User: The target is a bacterial HIT domain-containing protein: MQECIFCKIIKKESPANIVFEDNVCSVFSPLNPITRGHVLIIPKVHFRDIFDIDTDILTQTISRAQKIAQDIINKNKATGVNLLHASGKDAQQSVFHFHFHLVPRYPNDGLDLWLKNKL

The starting minibinder is: NDFDFNLTMEEIEKEFKELYDDIKEKGLENGIKVFEEEMKKLGENASKEEKAEALEDLYQLYNA

Predicted complex (target, then binder):
Amino acid sequence: MQECIFCKIIKKESPANIVFEDNVCSVFSPLNPITRGHVLIIPKVHFRDIFDIDTDILTQTISRAQKIAQDIINKNKATGVNLLHASGKDAQQSVFHFHFHLVPRYPNDGLDLWLKNKL
Amino acid sequence: NDFDFNLTMEEIEKEFKELYDDIKEKGLENGIKVFEEEMKKLGENASKEEKAEALEDLYQLYNA
Repeated sequence: MQECIFCKIIKKESPANIVFEDNVCSVFSPLNPITRGHVLIIPKVHFRDIFDIDTDILTQTISRAQKIAQDIINKNKATGVNLLHASGKDAQQSVFHFHFHLVPRYPNDGLDLWLKNKL
Repeated sequence: NDFDFNLTMEEIEKEFKELYDDIKEKGLENGIKVFEEEMKKLGENASKEEKAEALEDLYQLYNA
């Protein structure tokens, strides 16, 4: 039986590029970020997905996402953010520990992360 | 959860090299540091099971 990699990072059993941490959340880079400042925002308590997570913890987690986004705008000169979440295999959730992607955006960065599929 | 623990030691070492080469080629400085820290903690004499677990963890963090 294999422990969740995000739980291992929270326990300091596996390394990560931790950007911010408090009593509710850990925030760290994925190994393959798609923009400068791309981070994962995860609650320290393990919940699988949006159907599982405690509402109070969900609220606190998205509040941290707001603060991180504000910091990135100020520090990185980002001009926008995408806040993304996937719950379930068919939504392409790859790690079954609830998390948000926060993806900073920059002028002409060339990414298309929006809901455009077959107009 | 879909990681194949039936890989040979040779296949595991090949996957470590391919992942490391990829993040180095992309210039992912923080990723390189994290990969190298994981390898240091794992150690040269880690079991096949320990190496496979570390490889799966790194791939999950890469694909997250």

How does it sit?

Expert: All structures and binding outcomes here are computational estimates, not measurements. The binder's second helix lays Val34, Glu37 and Glu38 against the target loop around Pro15. On its third helix, Glu53 and Asp57 form salt bridges with target Lys8, while Leu58, Leu61 and Tyr62 gather around target Leu31. Each trial mutates the binder and is compared with the reference, the best design so far.

User: Would glutamate 53 to aspartate with aspartate 57 to tyrosine be predicted to bind better or worse?

Expert: Far worse, with no reliable pose. Both original acids pair with target Lys8. Shortening one and making the other a bulky, neutral ring plausibly undoes that pairing.

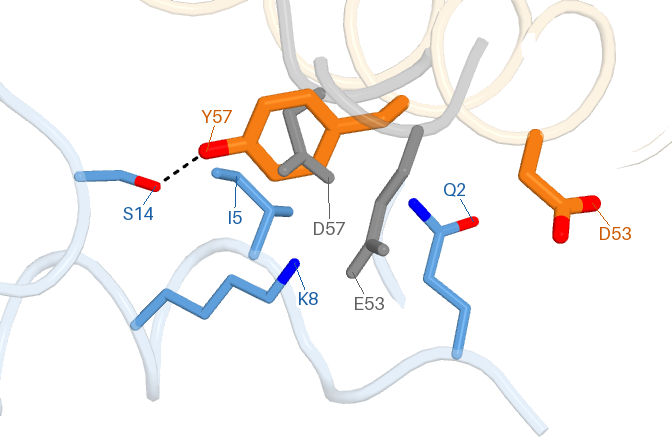
Aspartate 57 to tyrosine and glutamate 53 to aspartate near target Gln2, Ile5 and Lys8, with old side chains gray, new ones orange and target residues blue. Here and below, any dashes link polar atoms that lie close in one sampled model; some don't hold up in repeat predictions, and the text doesn't count them.

User: How does leucine 28 to phenylalanine with aspartate 57 to threonine fare in the predictions?

Expert: Much worse. Phe28 keeps target Pro33 but loses Asn32. Thr57 gives up the hydrogen bond to target Gln2 and the salt bridge to Lys8, and binder Glu53 loses its bridge too. Lost charge pairing is a likely cause.

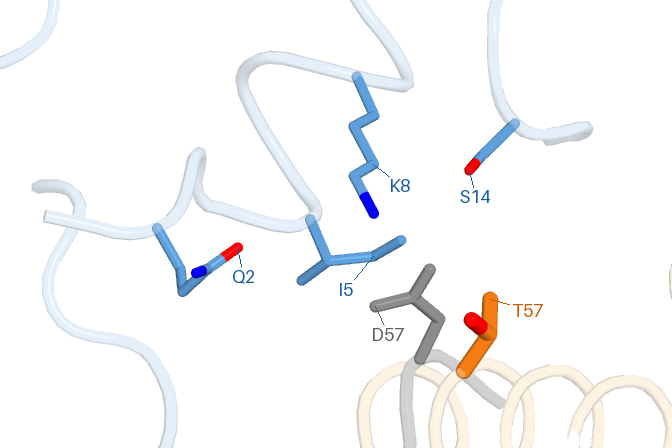
Aspartate 57 to threonine near target Gln2, Ile5 and Lys8.

User: Is glutamate 38 to phenylalanine with alanine 64 to proline enhancing, neutral or detrimental for predicted affinity?

Expert: Enhancing, so this becomes the reference. Phe38 covers target Ser14 as well as Pro15. Where Ala64 only grazes the target, Pro64 nestles against its Phe6, Pro30 and Leu40, with a backbone hydrogen bond to His101. Both may bury more nonpolar surface, but neither can be credited alone.

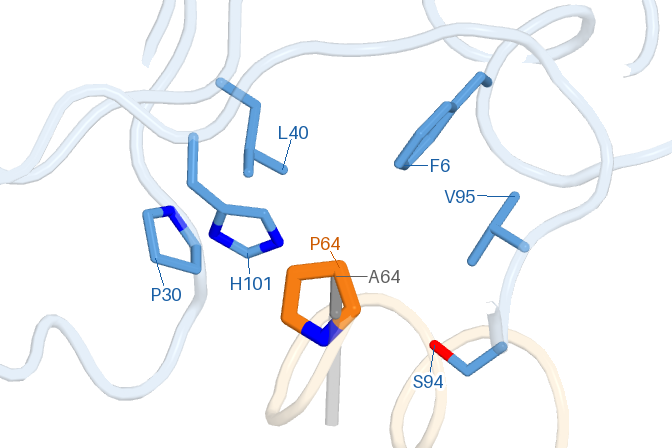
Alanine 64 to proline among target Phe6, Pro30, Leu40 and His101.

User: Classify the predicted effect of asparagine 30 to histidine with lysine 41 to methionine.

Expert: Neutral. His30 rests on target Asn17 as the asparagine does. Met41 leans on target Pro15, which the lysine only brushes, without evident benefit.

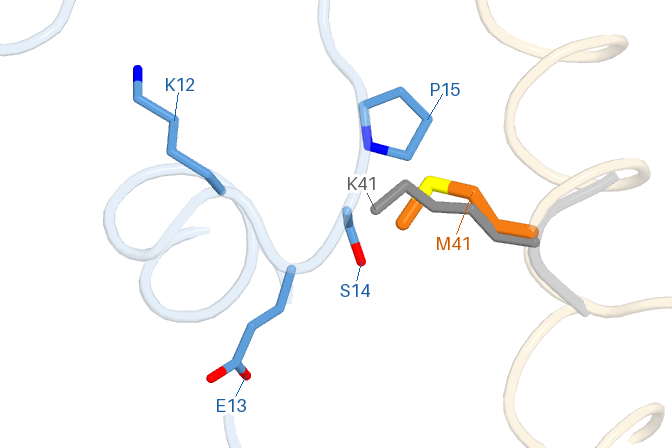
Lysine 41 to methionine beside target Lys12, Glu13 and Pro15.

User: Is binding expected to be better or worse with lysine 41 to asparagine, aspartate 57 to lysine, tyrosine 62 to aspartate and proline 64 to alanine?

Expert: Far worse. Lys57 puts a positive charge beside target Lys8, and both binder acids' salt bridges vanish. Asp62 loses target Asn32, Ala64 loses target Pro30 and Leu40, and Asn41 remains marginal. Repulsion probably contributes, though the mutations cannot be separated.

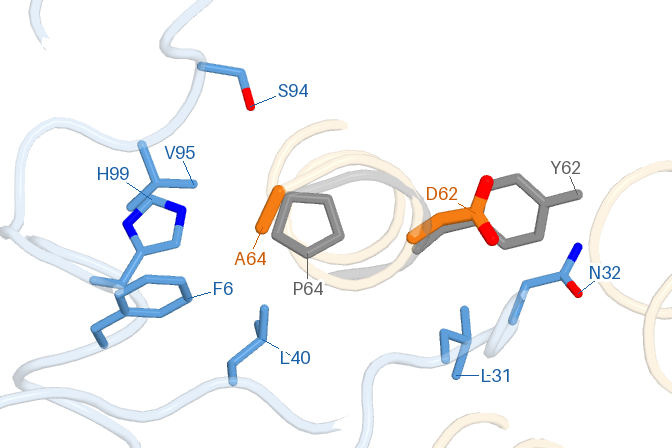
Proline 64 to alanine and tyrosine 62 to aspartate near target Phe6, Leu31, Asn32 and Leu40.

User: How does leucine 58 to asparagine fare in the modelling?

Expert: Much worse, and the binder finds no dependable placement. Leu58 presses against target Leu31. A polar amide probably suits that greasy contact poorly and may also weaken the binder's helix.

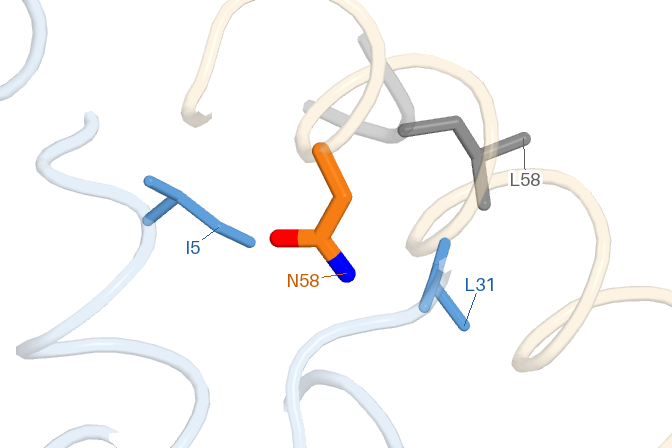
Leucine 58 to asparagine near target Ile5 and Leu31.

User: What do asparagine 30 to leucine and valine 34 to tryptophan do to predicted affinity?

Expert: They are strongly detrimental. Leu30 hardly reaches target Asn17. Trp34 leaves Asn17 but reaches target Phe28 and Pro30, while binder Leu61 loses its packing on target Phe28 and Leu31. The large ring seems to displace a well-seated neighbor.

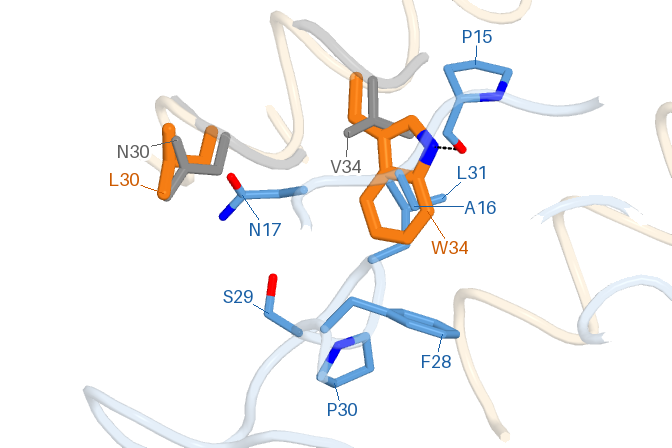
Valine 34 to tryptophan and asparagine 30 to leucine near target Pro15, Asn17, Phe28 and Leu31.

User: Is glycine 31 to serine predicted to be affinity-enhancing, affinity-reducing or neutral?

Expert: Affinity-enhancing, and it joins the reference. The glycine scarcely meets target Leu31, whereas serine fits against it and hydrogen bonds to its backbone. That small polar addition seems to outweigh binder Leu28 losing touch with target Asn32.

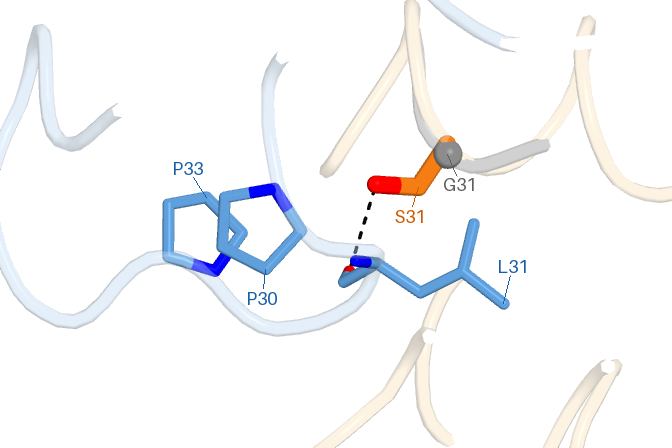
Glycine 31 to serine beside target Pro30, Leu31 and Pro33.

User: Would asparagine 30 to alanine with proline 64 to phenylalanine be predicted to bind better or worse?

Expert: Worse. Ala30 still touches target Asn17. Phe64 adds packing on target Phe6 and His101 but loses the backbone hydrogen bond to His101, and binder Asn63 loses its bond to target Ser94. The ring may be too large to leave the tail in place.

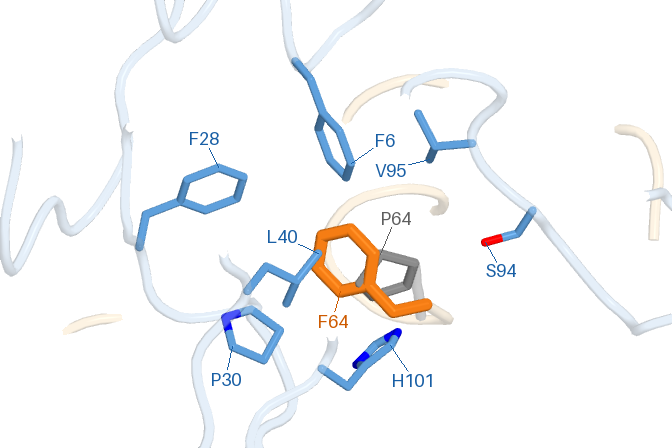
Proline 64 to phenylalanine among target Phe6, Pro30, Leu40 and His101.

User: How does the modelled binder fare with asparagine 30 to glutamine, valine 34 to tyrosine, phenylalanine 38 to tyrosine and leucine 58 to lysine?

Expert: Much worse, with no trustworthy pose. The original residues cover target Ile5, Ser14 through Asn17, and Leu31. Bulk at binder position 34 and charge at 58 are plausible culprits, since both normally meet the nonpolar target Leu31.

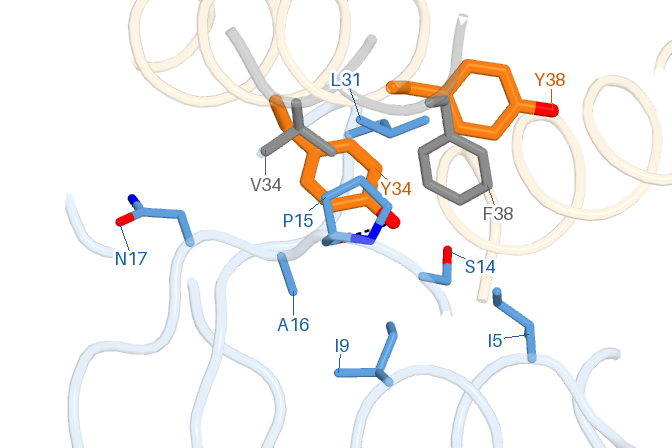
Valine 34 to tyrosine and phenylalanine 38 to tyrosine near target Ile5, Pro15 and Leu31.

User: Classify the effect of alanine 54 to valine on predicted affinity.

Expert: Severely detrimental, leaving no credible pose. Ala54 has no lasting target contact, so contacts do not explain this. Branched valine may disturb the third helix or its packing within the binder.

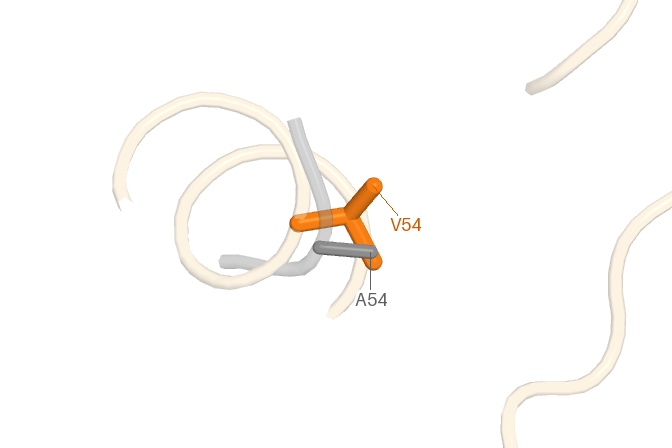
Alanine 54 to valine, with no target residue close enough to draw.

User: How do the predictions class glutamate 53 to aspartate, leucine 58 to tyrosine, leucine 61 to tyrosine and tyrosine 62 to isoleucine together?

Expert: Strongly affinity-reducing. The shorter Asp53 no longer reaches target Lys8. Tyr58 still touches target Leu31, but Tyr61 trades a backbone pairing with that residue for a hydrogen bond to target Ser29. Ile62 loses the tyrosine's side-chain bond to target Asn32. Tyr61's wider reach apparently cannot compensate.

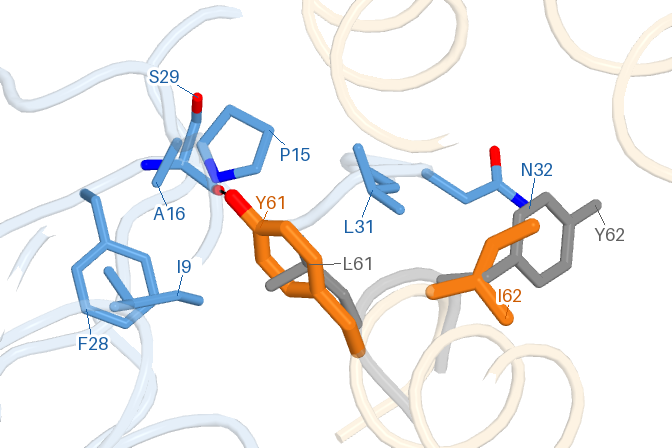
Leucine 61 to tyrosine and tyrosine 62 to isoleucine near target Phe28, Ser29, Leu31 and Asn32.

User: Is glutamate 37 to glutamine with proline 64 to alanine expected to bind better or worse?

Expert: Neither; about the same. Gln37 keeps the contact with target Pro15, suggesting that charge matters little there. Ala64 gives up the packing on target Pro30 and Leu40 and the bond to His101, so proline looks dispensable in this pairing.

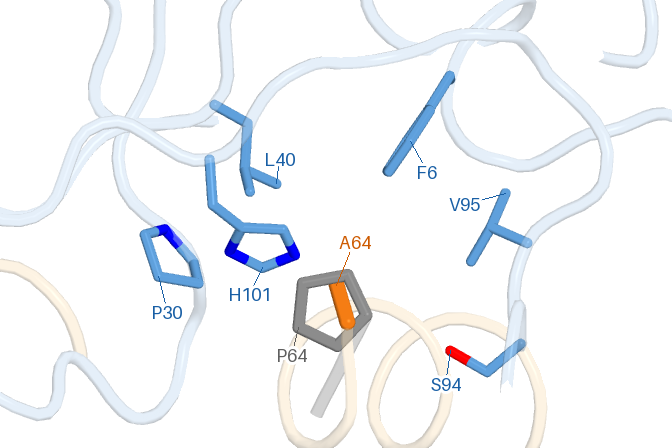
Proline 64 to alanine near target Pro30, Leu40 and His101.

User: How does leucine 28 to valine with phenylalanine 38 to serine fare computationally?

Expert: About equally. Val28 still meets target Pro33. Ser38 keeps target Pro15 but lets go of Ile5 and Ser14, while binder Lys26 gains packing on target Asn32. An aromatic ring at binder position 38 does not seem essential.

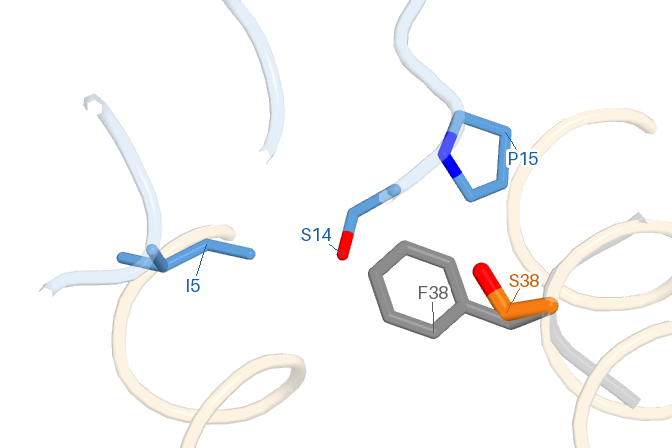
Phenylalanine 38 to serine near target Ile5, Ser14 and Pro15.

User: Is asparagine 1 to serine enhancing, neutral or detrimental for predicted affinity?

Expert: Detrimental. Neither residue at the binder's tip holds a steady contact with the target, so the interface offers no explanation.

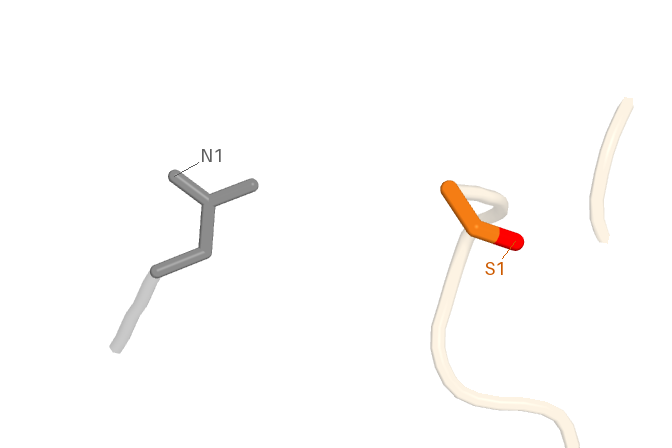
Asparagine 1 to serine, with the old binder laid onto the new pose and no target residue close enough to draw.

User: Classify the predicted effect of glutamate 56 to serine.

Expert: Neutral. Although this position neighbors binder Asp57, neither side chain engages the target consistently, so its charge appears unnecessary.

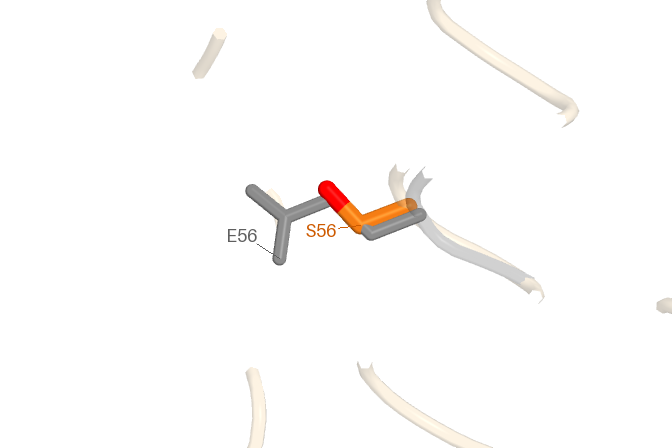
Glutamate 56 to serine, with no target residue close enough to draw.

User: Would leucine 28 to tyrosine with serine 31 to valine be predicted to bind better or worse?

Expert: About the same. Tyr28 keeps target Pro33 and adds packing and a hydrogen bond with Arg36. Val31 loses the bond to target Leu31's backbone but touches both Leu31 and Pro33. Gains and losses may cancel.

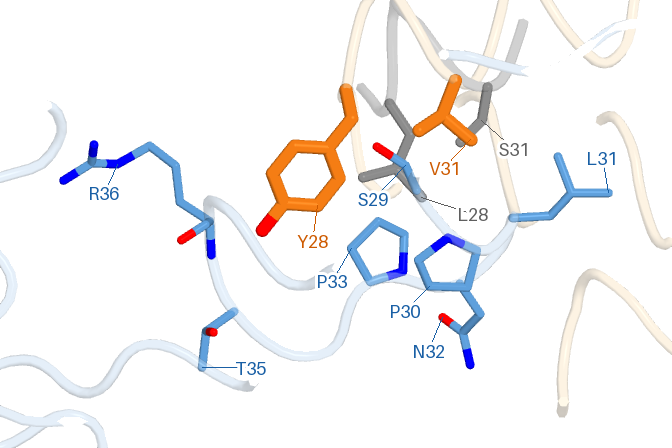
Serine 31 to valine and leucine 28 to tyrosine near target Leu31, Pro33 and Arg36.

User: How do aspartate 22 to glutamate, isoleucine 23 to methionine, glutamate 25 to serine and glutamate 56 to serine fare together in the predictions?

Expert: Better, making this the reference. None of the new residues grips the target, and Ser56, neutral alone, merely skims its Gln2. Binder Asn63 takes over from Tyr62 in hydrogen bonding to target Asn32, while other contacts drop away. The contacts leave the gain unexplained.

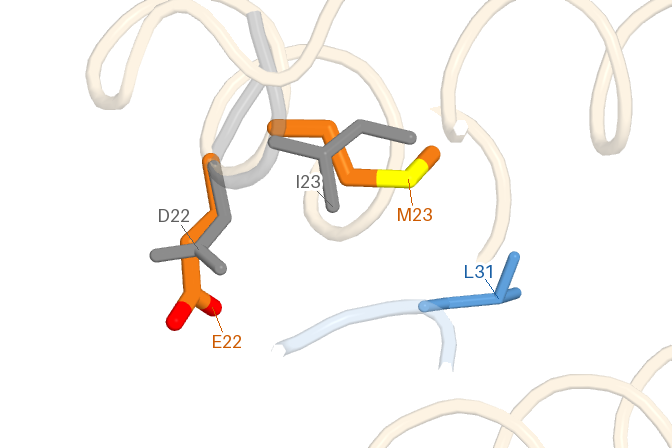
Isoleucine 23 to methionine and aspartate 22 to glutamate, with target Leu31.

User: Classify the effect of glutamate 44 to proline on predicted affinity.

Expert: Neutral, so it is not kept. Neither residue makes steady target contact, and this binder loop seems to accommodate proline's rigidity.

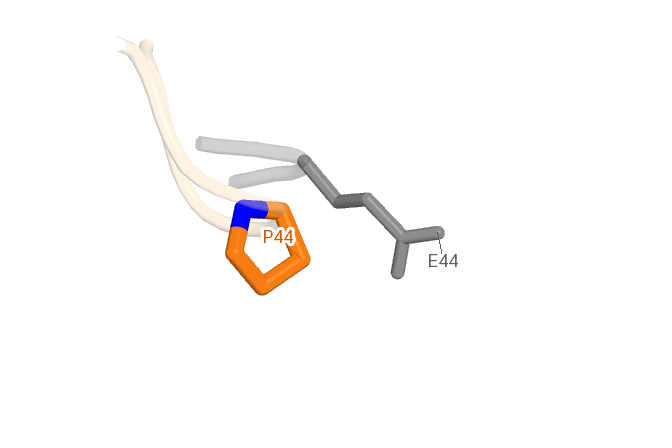
Glutamate 44 to proline, with no target residue close enough to draw.

User: Which design is best overall?

Expert: The one carrying Glu22, Met23, Ser25, Ser31, Phe38, Ser56 and Pro64. It has a confidently modelled interface and is predicted to bind far better than the start: NDFDFNLTMEEIEKEFKELYDEMKSKGLENSIKVFEEFMKKLGENASKEEKAEALSDLYQLYNP

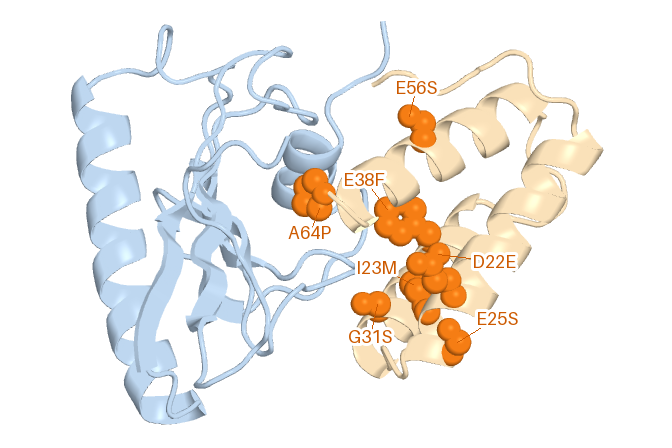
The final complex, with the target pale blue, the binder pale orange and side chains that differ from the start as orange spheres.

User: What does this target want from a binder?

Expert: The predictions favor a compact nonpolar cluster around target Leu31, made of binder Val34, Leu58 and Leu61, with Tyr62 alongside at target Asn32. They also favor acids at binder positions 53 and 57 that reach target Lys8. Serine beats glycine at binder position 31, apparently by bonding to the target's backbone, though valine is tolerated alongside Tyr28.

The edges are more forgiving. Binder Phe38 over target Pro15 and Pro64 near target Leu40 help as a pair, yet each can be replaced by a smaller residue in the combinations tried.

The predictions disfavor a polar residue at binder position 58 and valine at 54. On the less certain evidence of combined mutations, they also argue against losing or reversing the charge at 57, shortening Glu53, and placing large rings at 34, 61 or 64, even when those rings touch more of the target.